# An antibody Fv against ribosomal silencing factor RsfS

RsfS is a bacterial protein that binds the large ribosomal subunit and keeps it from joining the small one.

Target sequence: MNRELEMAKLACRALDEKKGKDIKVIDIHEVSVIADYFVIASASNQNQVQAMVDNVDETLGRAGFEAKQIEGTRNSSWVLMDYGDMIVHVFDEENRLFYDLERIWRDGKVLDVNEFLEK

Starting Fv: VH: EVQLVESGGGLVQPGGSLRLSCAASGFTFSGYLMNWVRQAPGKGLEWVGEIFKLKTLVTTHYAESVKGRFTISRDDSKNSLYLQMNSLKTEDTAVYYCARDNFGLDDDDDYPGGMGPWGQGTTVTVSS VL: DIVMTQTPLSLSVTPGQPASISCKSSQSLLVKEDYTNLNWVLQKPGQSPQRLIYEVSNRDSGVPDRFSGSGSGTDFTLKISRVEAEDVGVYYCMQNLGNPTFGQGTKLEIK

Modelled complex:
């Protein structure tokens, strides 16, 4: 299992542990020279967004992966966690960006998330 | 006040090249998906392509009619969008508009959908 | 690409009368229960296009309430309850689910 795939699996599990919704993995390596995967999930409210972000940060940190940058909007309706080869996006479900991100990166390949949630 | 101003249009022979620019102001340009749309004389609107940049990640899409001939780029430090047009054909004769897509990273609230605002357009004429 | 088909292509209306423009898409524009990617753009004579209605029924800022949009799935309608002289122009439906596409346009004139 390569480094970025391991990060993506850990991120999916951390998001799922906090009841993240609509978890998606998009393979962008054919459209990007910088990153290989987006991991995307939505949450019902800003508190859940923060809980999911915190759990991703902790989970990947325990495995030796530190975020290079964590960015977000002022109201936390969207948070981006940059791990280099893998990028995590967590949205409040009311943020329309969640529905548009797959459109914007439509040349990427949406992967079967069940492969990322298996133990 | 959001403003988009296109420039660089002109007369060019078939097979030639031309570079269009779109200068943006009044919004955080770097956070938005940007489009080129054209309108041939007496015809409707035709999407040409789009560009979005997330950090160093760039994605572009093109209409099939221009794929391989046109290249969209942006320079976020100059708030500028570009369209490089190569191997021009008479069918490329049109007014070219830049337009902001509804997708933007800097806006925490609901976005108006679709495309807007639009620039005033720049005219490209491809003729022998 | 999604094909957008407008009817009629030309419409001549007496001021104060209603107008109706149909737009049909080659596939569903439904993204989610509350989000359908169908928009309307107006191009007045000699002007650039401008957003009119977004996501089926939402008027853009400054658009009078005599404009209304409706529809779902693949069938959509733009209505003007009372046409005024300033409404003259070409109306386009469009979608940006993937590669954006526009209808052929409907030219509205005053008779």
């Amino acid at each position: 299992m390569n480094r970025e795939l391991e990060m993506a699996k850990l991120a999916c599990r951390a998001l799922d542990e906090k009841k993240g919704k609509d978890i998606k993995v998009i393979d962008i390596h054919e459209v990007s020279v910088i990153a290989d995967y987006f991991v995307i999930a939505s949450a019902s409210n800003q508190n859940q967004v923060q809980a999911m972000v915190d759990n991703v940060d902790e989970t990947l940190g325990r495995a030796g992966f530190e975020a290079k940058q964590i960015e977000g909007t002022r109201n936390s309706s969207w948070v981006l966690m940059d791990y280099g080869d893998m990028i995590v996006h967590v949205f409040d479900e009311e943020n329309r960006l969640f529905y548009d991100l797959e459109r914007i990166w439509r040349d990427g390949k949406v992967l079967d998330v069940n492969e990322f949630l298996e133990k | 006040e959001v403003q988009l101003v296109e420039s660089g249009g002109g007369l060019v022979q078939p097979g030639g090249s031309l570079r269009l620019s779109c200068a943006a102001s009044g919004f955080t340009f770097s956070g938005y998906l940007m489009n080129w749309v054209r309108q041939a004389p007496g015809k409707g609107l035709e999407w040409v392509g789009e560009i979005f940049k997330l950090k160093t990640l760039v994605t572009t899409h093109y209409a099939e009619s221009v794929k391989g001939r046109f290249t969209i780029s942006r320079d976020d430090s100059k708030n500028s969008l570009y369209l490089q047009m190569n191997s021009l054909k008479t069918e490329d004769t049109a007014v070219y508009y830049c337009a902001r897509d509804n997708f933007g990273l800097d806006d925490d609230d609901d976005y108006p959908g679709g495309m807007g605002p639009w620039g005033q357009g720049t005219t490209v004429t491809v003729s022998s | 690409d999604i094909v957008m088909t407008q009817t009629p292509l030309s419409l001549s209306v007496t001021p104060g009368q209603p107008a109706s423009i149909s737009c049909k898409s080659s596939q569903s524009l439904l993204v989610k229960e509350d989000y359908t990617n169908l928009n309307w753009v107006l191009q007045k004579p000699g002007q650039s296009p401008q957003r009119l209605i977004y996501e089926v029924s939402n008027r853009d800022s400054g658009v009078p309430d005599r404009f209304s949009g409706s529809g779902s799935g693949t069938d959509f309608t733009l209505k003007i309850s009372r046409v005024e002289a300033e409404d003259v122009g070409v109306y386009y439906c469009m979608q940006n689910l993937g590669n954006p596409t526009f209808g052929q346009g409907t030219k509205l004139e005053i008779k």

The site on RsfS spans a sheet face bearing Phe38, Trp78 and Leu80, a helical stretch from Arg96 to Ile104, and neighbouring loops, one carrying Trp105. Numbering is sequential along each chain, and residues without a heavy-chain or light-chain label belong to the target. Nothing here is measured: structures and binding effects alike are computational predictions. Each design is compared with its parent, the best design so far.

## CDR-H2 and the light-chain edge

Relative to the parent, heavy-chain Leu54Gly and Leu57Val make the predicted interaction far weaker. The first leucine packs against Leu80, the second against Ile34, Ala35, Phe38 and Trp105. Removing so much hydrophobic surface may be the cause, but the variant cannot be placed reliably, so its contacts are unknown.

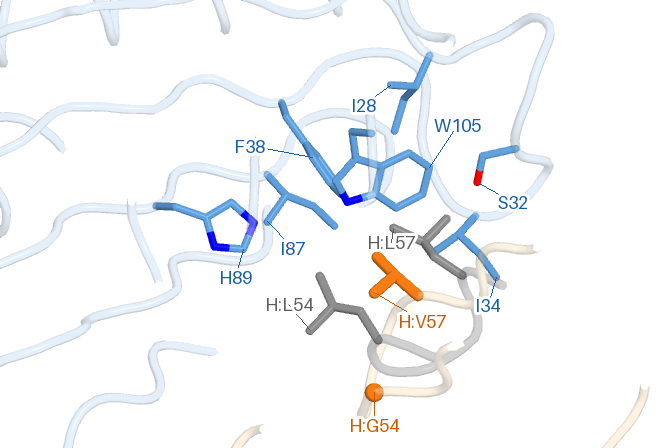
Heavy-chain Leu54Gly and Leu57Val, old side chains gray and new ones orange, with target residues including Ile34, Phe38 and Trp105 in blue. Only one of the repeated predictions is pictured each time, with dashes for its possible hydrogen bonds; the discussion ignores those that don't recur across predictions.

The design with heavy-chain Leu57Tyr and light-chain Lys32Leu looks like a worse binder in the model. The tyrosine hydrogen-bonds to Asp82 but leaves Phe38 and Trp105, while the light-chain leucine still touches Tyr99 without the lysine's hydrogen bond. Either loss could matter.

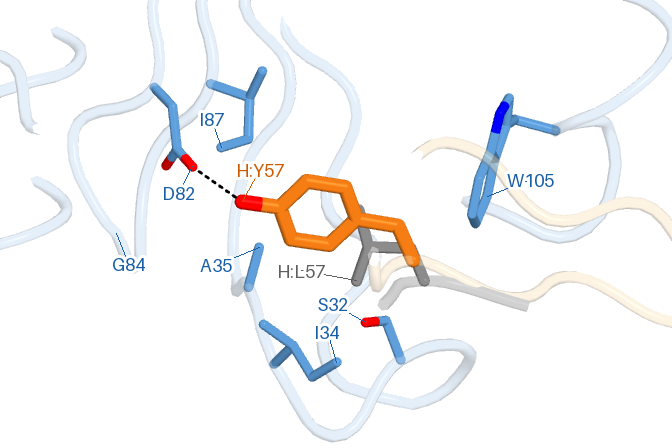
Heavy-chain Leu57Tyr with Ile34, Asp82, Ile87 and Trp105.

## Around the target's helical stretch

In a word, the prediction for heavy-chain Gly113Ser with light-chain Tyr35Asn is worse. Neither new residue holds a contact, and the Fv shifts. The glycine only grazes Arg96, whereas the tyrosine lies against Tyr99 and hydrogen-bonds to Asp100, so I suspect the missing ring.

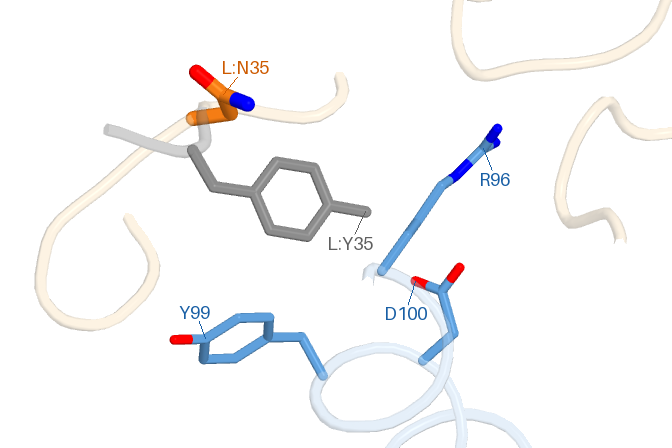
Light-chain Tyr35Asn with Arg96, Tyr99 and Asp100.

Heavy-chain Gly113Ile with light-chain Leu97Tyr weakens the computed interaction. The isoleucine now rests on Arg96, and the tyrosine, like the leucine, only brushes Arg103. Heavy-chain Asp101 loses its salt bridge to Arg103 and heavy-chain Asn102 its hydrogen bond to Asp100, suggesting that the added bulk disturbs CDR-H3.

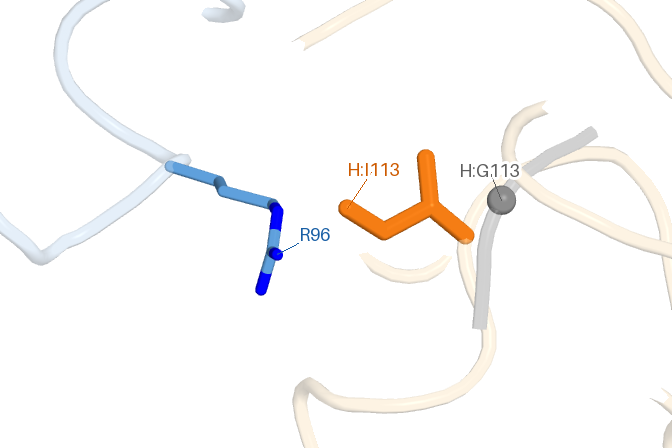
Heavy-chain Gly113Ile beside Arg96.

## The sheet face and its rim

The heavy-chain Leu57Ile and Leu105Phe variant is predicted to bind better, and becomes the parent. The isoleucine keeps Ala35, Phe38 and Trp105 and trades Ile34 for Ile28 and Ser32. The phenylalanine replaces a leucine that scarcely reaches Leu97, and lies across Glu71, Gly72, Thr73 and Trp78. A broad ring plausibly suits a surface left open by glycine, though the two substitutions are not tested apart.

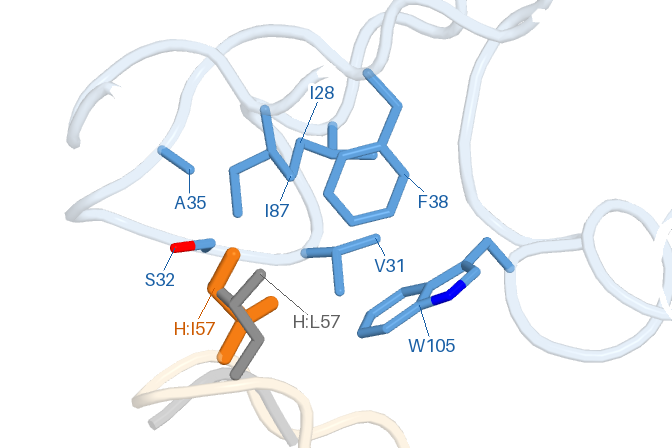
Heavy-chain Leu57Ile with Ile28, Ser32, Phe38 and Trp105.

I'd sum up the prediction for heavy-chain Phe105Asn and Asp106Glu as much worse. The glutamate hydrogen-bonds to Ser77 and Asn95, where the aspartate merely grazes Thr73, but the asparagine keeps none of the ring's contacts. Polar bonds at the rim apparently cannot replace that packing.

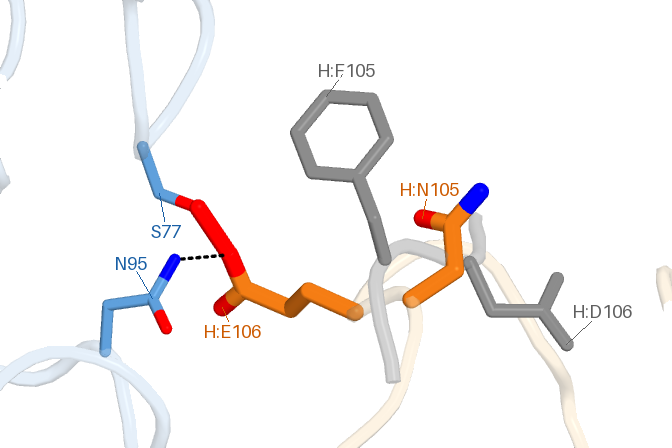
Heavy-chain Phe105Asn and Asp106Glu with Ser77 and Asn95, the parent overlaid on the new pose.

Heavy-chain Ile57Leu with light-chain Asn99Asp makes the modelled interaction weaker. The aspartate turns a hydrogen bond with Arg106 into a salt bridge, while the leucine exchanges Ile28, Ser32 and Ala35 for Ile34 and Ile87. Heavy-chain Leu54 also loses Phe38 and Trp105, so isoleucine's branching may help seat the whole loop.

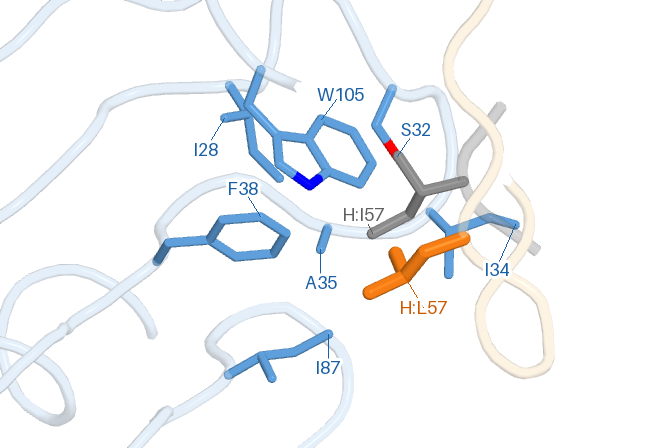
Heavy-chain Ile57Leu with Ile28, Ile34, Phe38 and Trp105.

The design with heavy-chain Leu54Trp and light-chain Lys32Met is expected to bind far worse. Methionine preserves the packing on Tyr99. Tryptophan keeps Leu80 and reaches Glu71 but gives up Phe38 and Trp105, and heavy-chain Ile57 slips off Ser32 and Ala35. The indole is probably too bulky here.

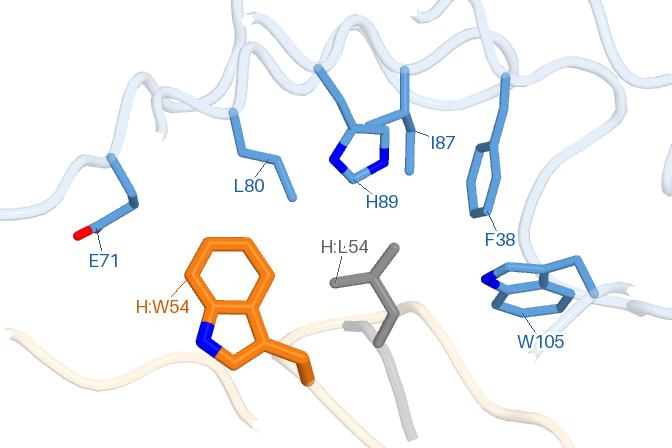
Heavy-chain Leu54Trp with Phe38, Glu71, Leu80 and Trp105.

For heavy-chain Leu54Pro with light-chain Asn99Ser, the computed verdict is far worse. Serine still hydrogen-bonds to Arg106, but proline retains only Leu80. Heavy-chain Phe52 loses Trp105 and heavy-chain Lys55 its bond to Gln69, as though proline's constrained backbone reshapes the loop.

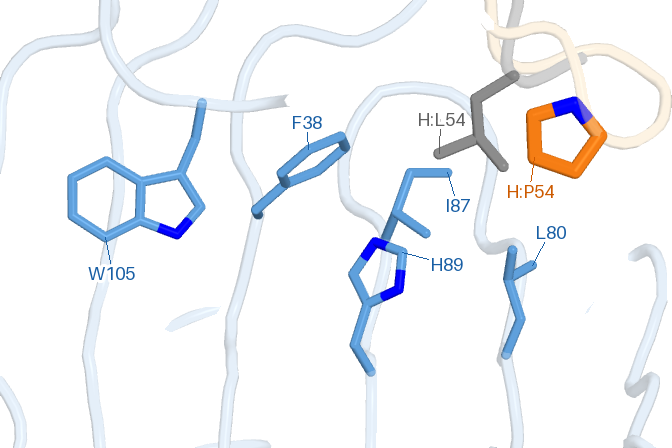
Heavy-chain Leu54Pro with Phe38, Leu80 and Trp105.

Relative to the parent, heavy-chain Ile57Tyr and Phe103Gln weaken predicted binding. The tyrosine finds the Gly84 backbone but loses Ile28, Ser32 and Phe38. The phenylalanine sits among Trp78, Leu97, Asp100, Leu101 and Ile104, whereas glutamine hardly reaches Leu97, presumably leaving a largely hydrophobic patch uncovered.

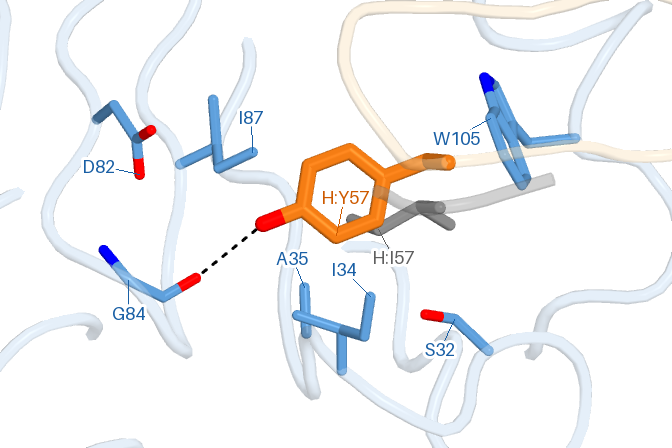
Heavy-chain Ile57Tyr with Ile34, Gly84, Ile87 and Trp105.

The heavy-chain Ile57Gln and light-chain Val31Met variant looks like a poorer binder in the model. Glutamine hydrogen-bonds to Ser32 but abandons Ile28 and Phe38. Methionine adds Asp100 to the valine's contact with Tyr99, while light-chain Tyr35 loses its hydrogen bond to Asp100. Both exchanges may cost more than they return.

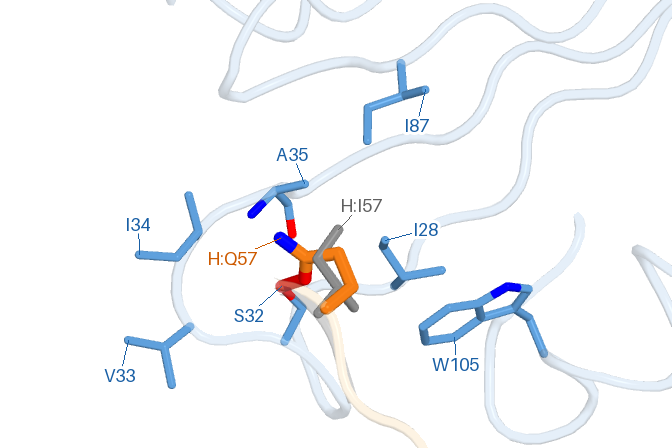
Heavy-chain Ile57Gln with Ile28, Ser32, Ala35 and Trp105.

## CDR-L3 and the surrounding loops

In a word, heavy-chain Thr56Gly with light-chain Asn96Gln is predicted to be better, and both substitutions are carried forward. Glycine gives up most of the threonine's contact with Ile34, and glutamine keeps the backbone hydrogen bond to Arg103, so the direct contacts do not explain the gain. Glycine's flexibility may let its neighbours settle: heavy-chain Lys55 now reaches Ile87, and heavy-chain Ile57 picks up Ile34.

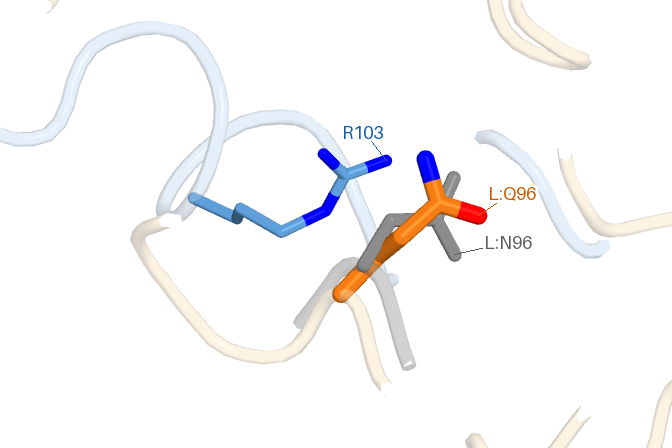
Light-chain Asn96Gln beside Arg103.

Heavy-chain Asp107Ala and Asp109Leu make the computed interaction neither stronger nor weaker. The alanine loses a backbone hydrogen bond with Arg74, and the leucine exchanges hydrogen bonds to Thr73, Asn75 and Ser77 for packing on Asn95. Such bonds may be worth little when water can replace them.

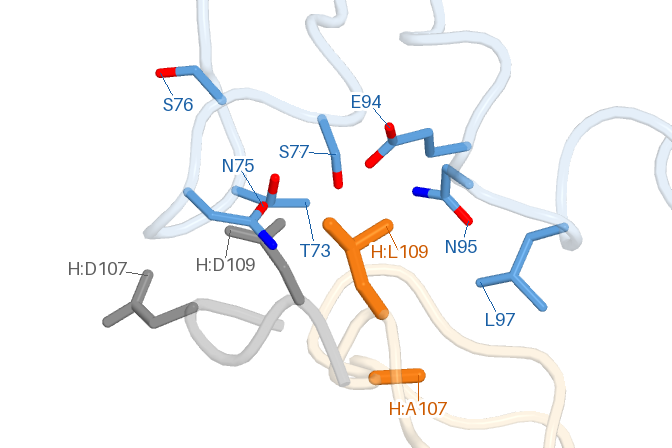
Heavy-chain Asp107Ala and Asp109Leu with Thr73, Asn75, Ser77 and Asn95.

The heavy-chain Leu54Phe and Val58Leu variant is modelled as a worse binder. The ring keeps Leu80 and Trp105 and adds Ile34, Phe38 and His89, while the new leucine loses the valine's faint contacts. Heavy-chain Phe52 comes off Ile104, and heavy-chain Lys55 off Leu80 and Ile87, so the ring seems to gain at its neighbours' expense.

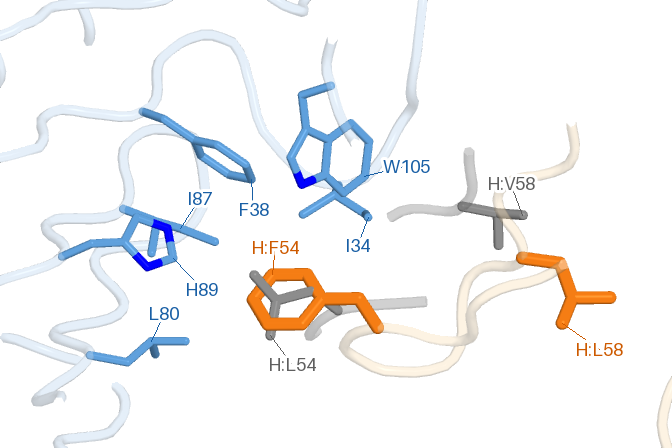
Heavy-chain Leu54Phe and Val58Leu with Phe38, Leu80, His89 and Trp105.

I'd call the prediction for heavy-chain Asp109Leu with light-chain Lys32Ser neutral. The leucine has no lasting contact, and serine touches Tyr99 as lysine does. The aspartate's hydrogen bonds around Asn75 again appear dispensable.

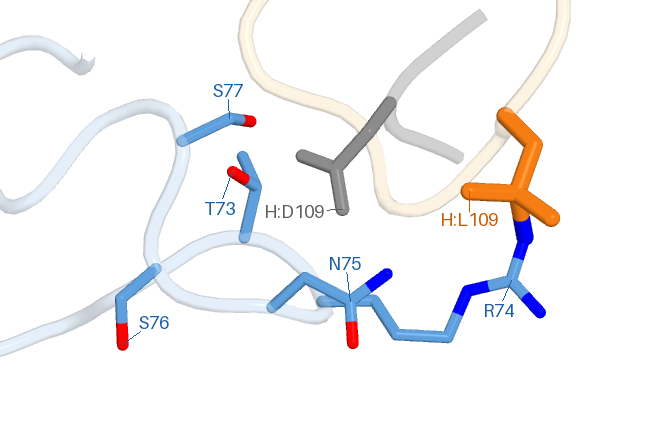
Heavy-chain Asp109Leu with Thr73, Asn75 and Ser77.

Light-chain Lys32Ser and Gln96Glu leave predicted binding about where it is in the parent. The Tyr99 contact persists, as does the hydrogen bond to Arg103. That bond involves backbone, which may be why the added negative charge makes little difference.

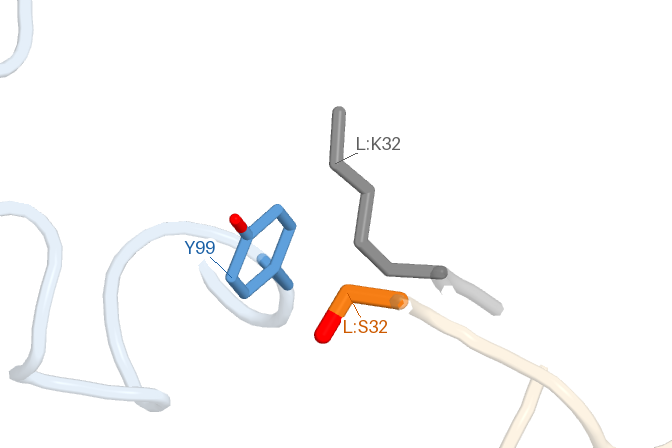
Light-chain Lys32Ser beside Tyr99.

## The whole interface

The best design carries heavy-chain Thr56Gly, Leu57Ile and Leu105Phe with light-chain Asn96Gln. It is predicted to bind far better than the starting Fv, and its interface is modelled with confidence.

Final Fv: VH: EVQLVESGGGLVQPGGSLRLSCAASGFTFSGYLMNWVRQAPGKGLEWVGEIFKLKGIVTTHYAESVKGRFTISRDDSKNSLYLQMNSLKTEDTAVYYCARDNFGFDDDDDYPGGMGPWGQGTTVTVSS VL: DIVMTQTPLSLSVTPGQPASISCKSSQSLLVKEDYTNLNWVLQKPGQSPQRLIYEVSNRDSGVPDRFSGSGSGTDFTLKISRVEAEDVGVYYCMQQLGNPTFGQGTKLEIK

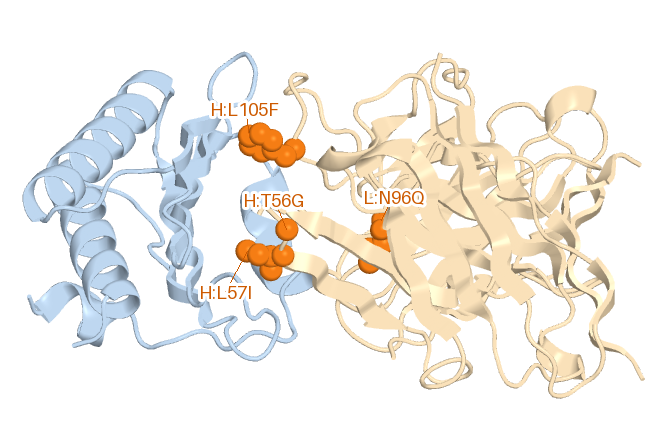
The final complex, with RsfS pale blue, the Fv pale orange and side chains that differ from the start as orange spheres.

The predictions favor closely fitted hydrophobic side chains at the centre, although paired substitutions leave individual contributions uncertain. Heavy-chain Leu54 and Ile57 supply medium-sized aliphatic groups against Phe38, Leu80 and Trp105, perhaps helped by heavy-chain Gly56. Heavy-chain Phe103 and Phe105 supply aromatic rings that together cover Trp78, the helical stretch and the surface around Gly72.

Around this centre, the favored design pairs heavy-chain Glu50 with Arg106, heavy-chain Asp101 with Arg103, light-chain Glu55 with Arg96 and heavy-chain Lys55 with Glu71, and keeps light-chain Tyr35 against Tyr99 and Asp100. Heavy-chain positions 107 and 109 appear tolerant, and light-chain position 32 accepts serine. The predictions argue against glycine, proline or aromatics at heavy-chain 54, tyrosine or glutamine at heavy-chain 57, and trading the contacting rings for small polar groups, even when a new hydrogen bond appears nearby.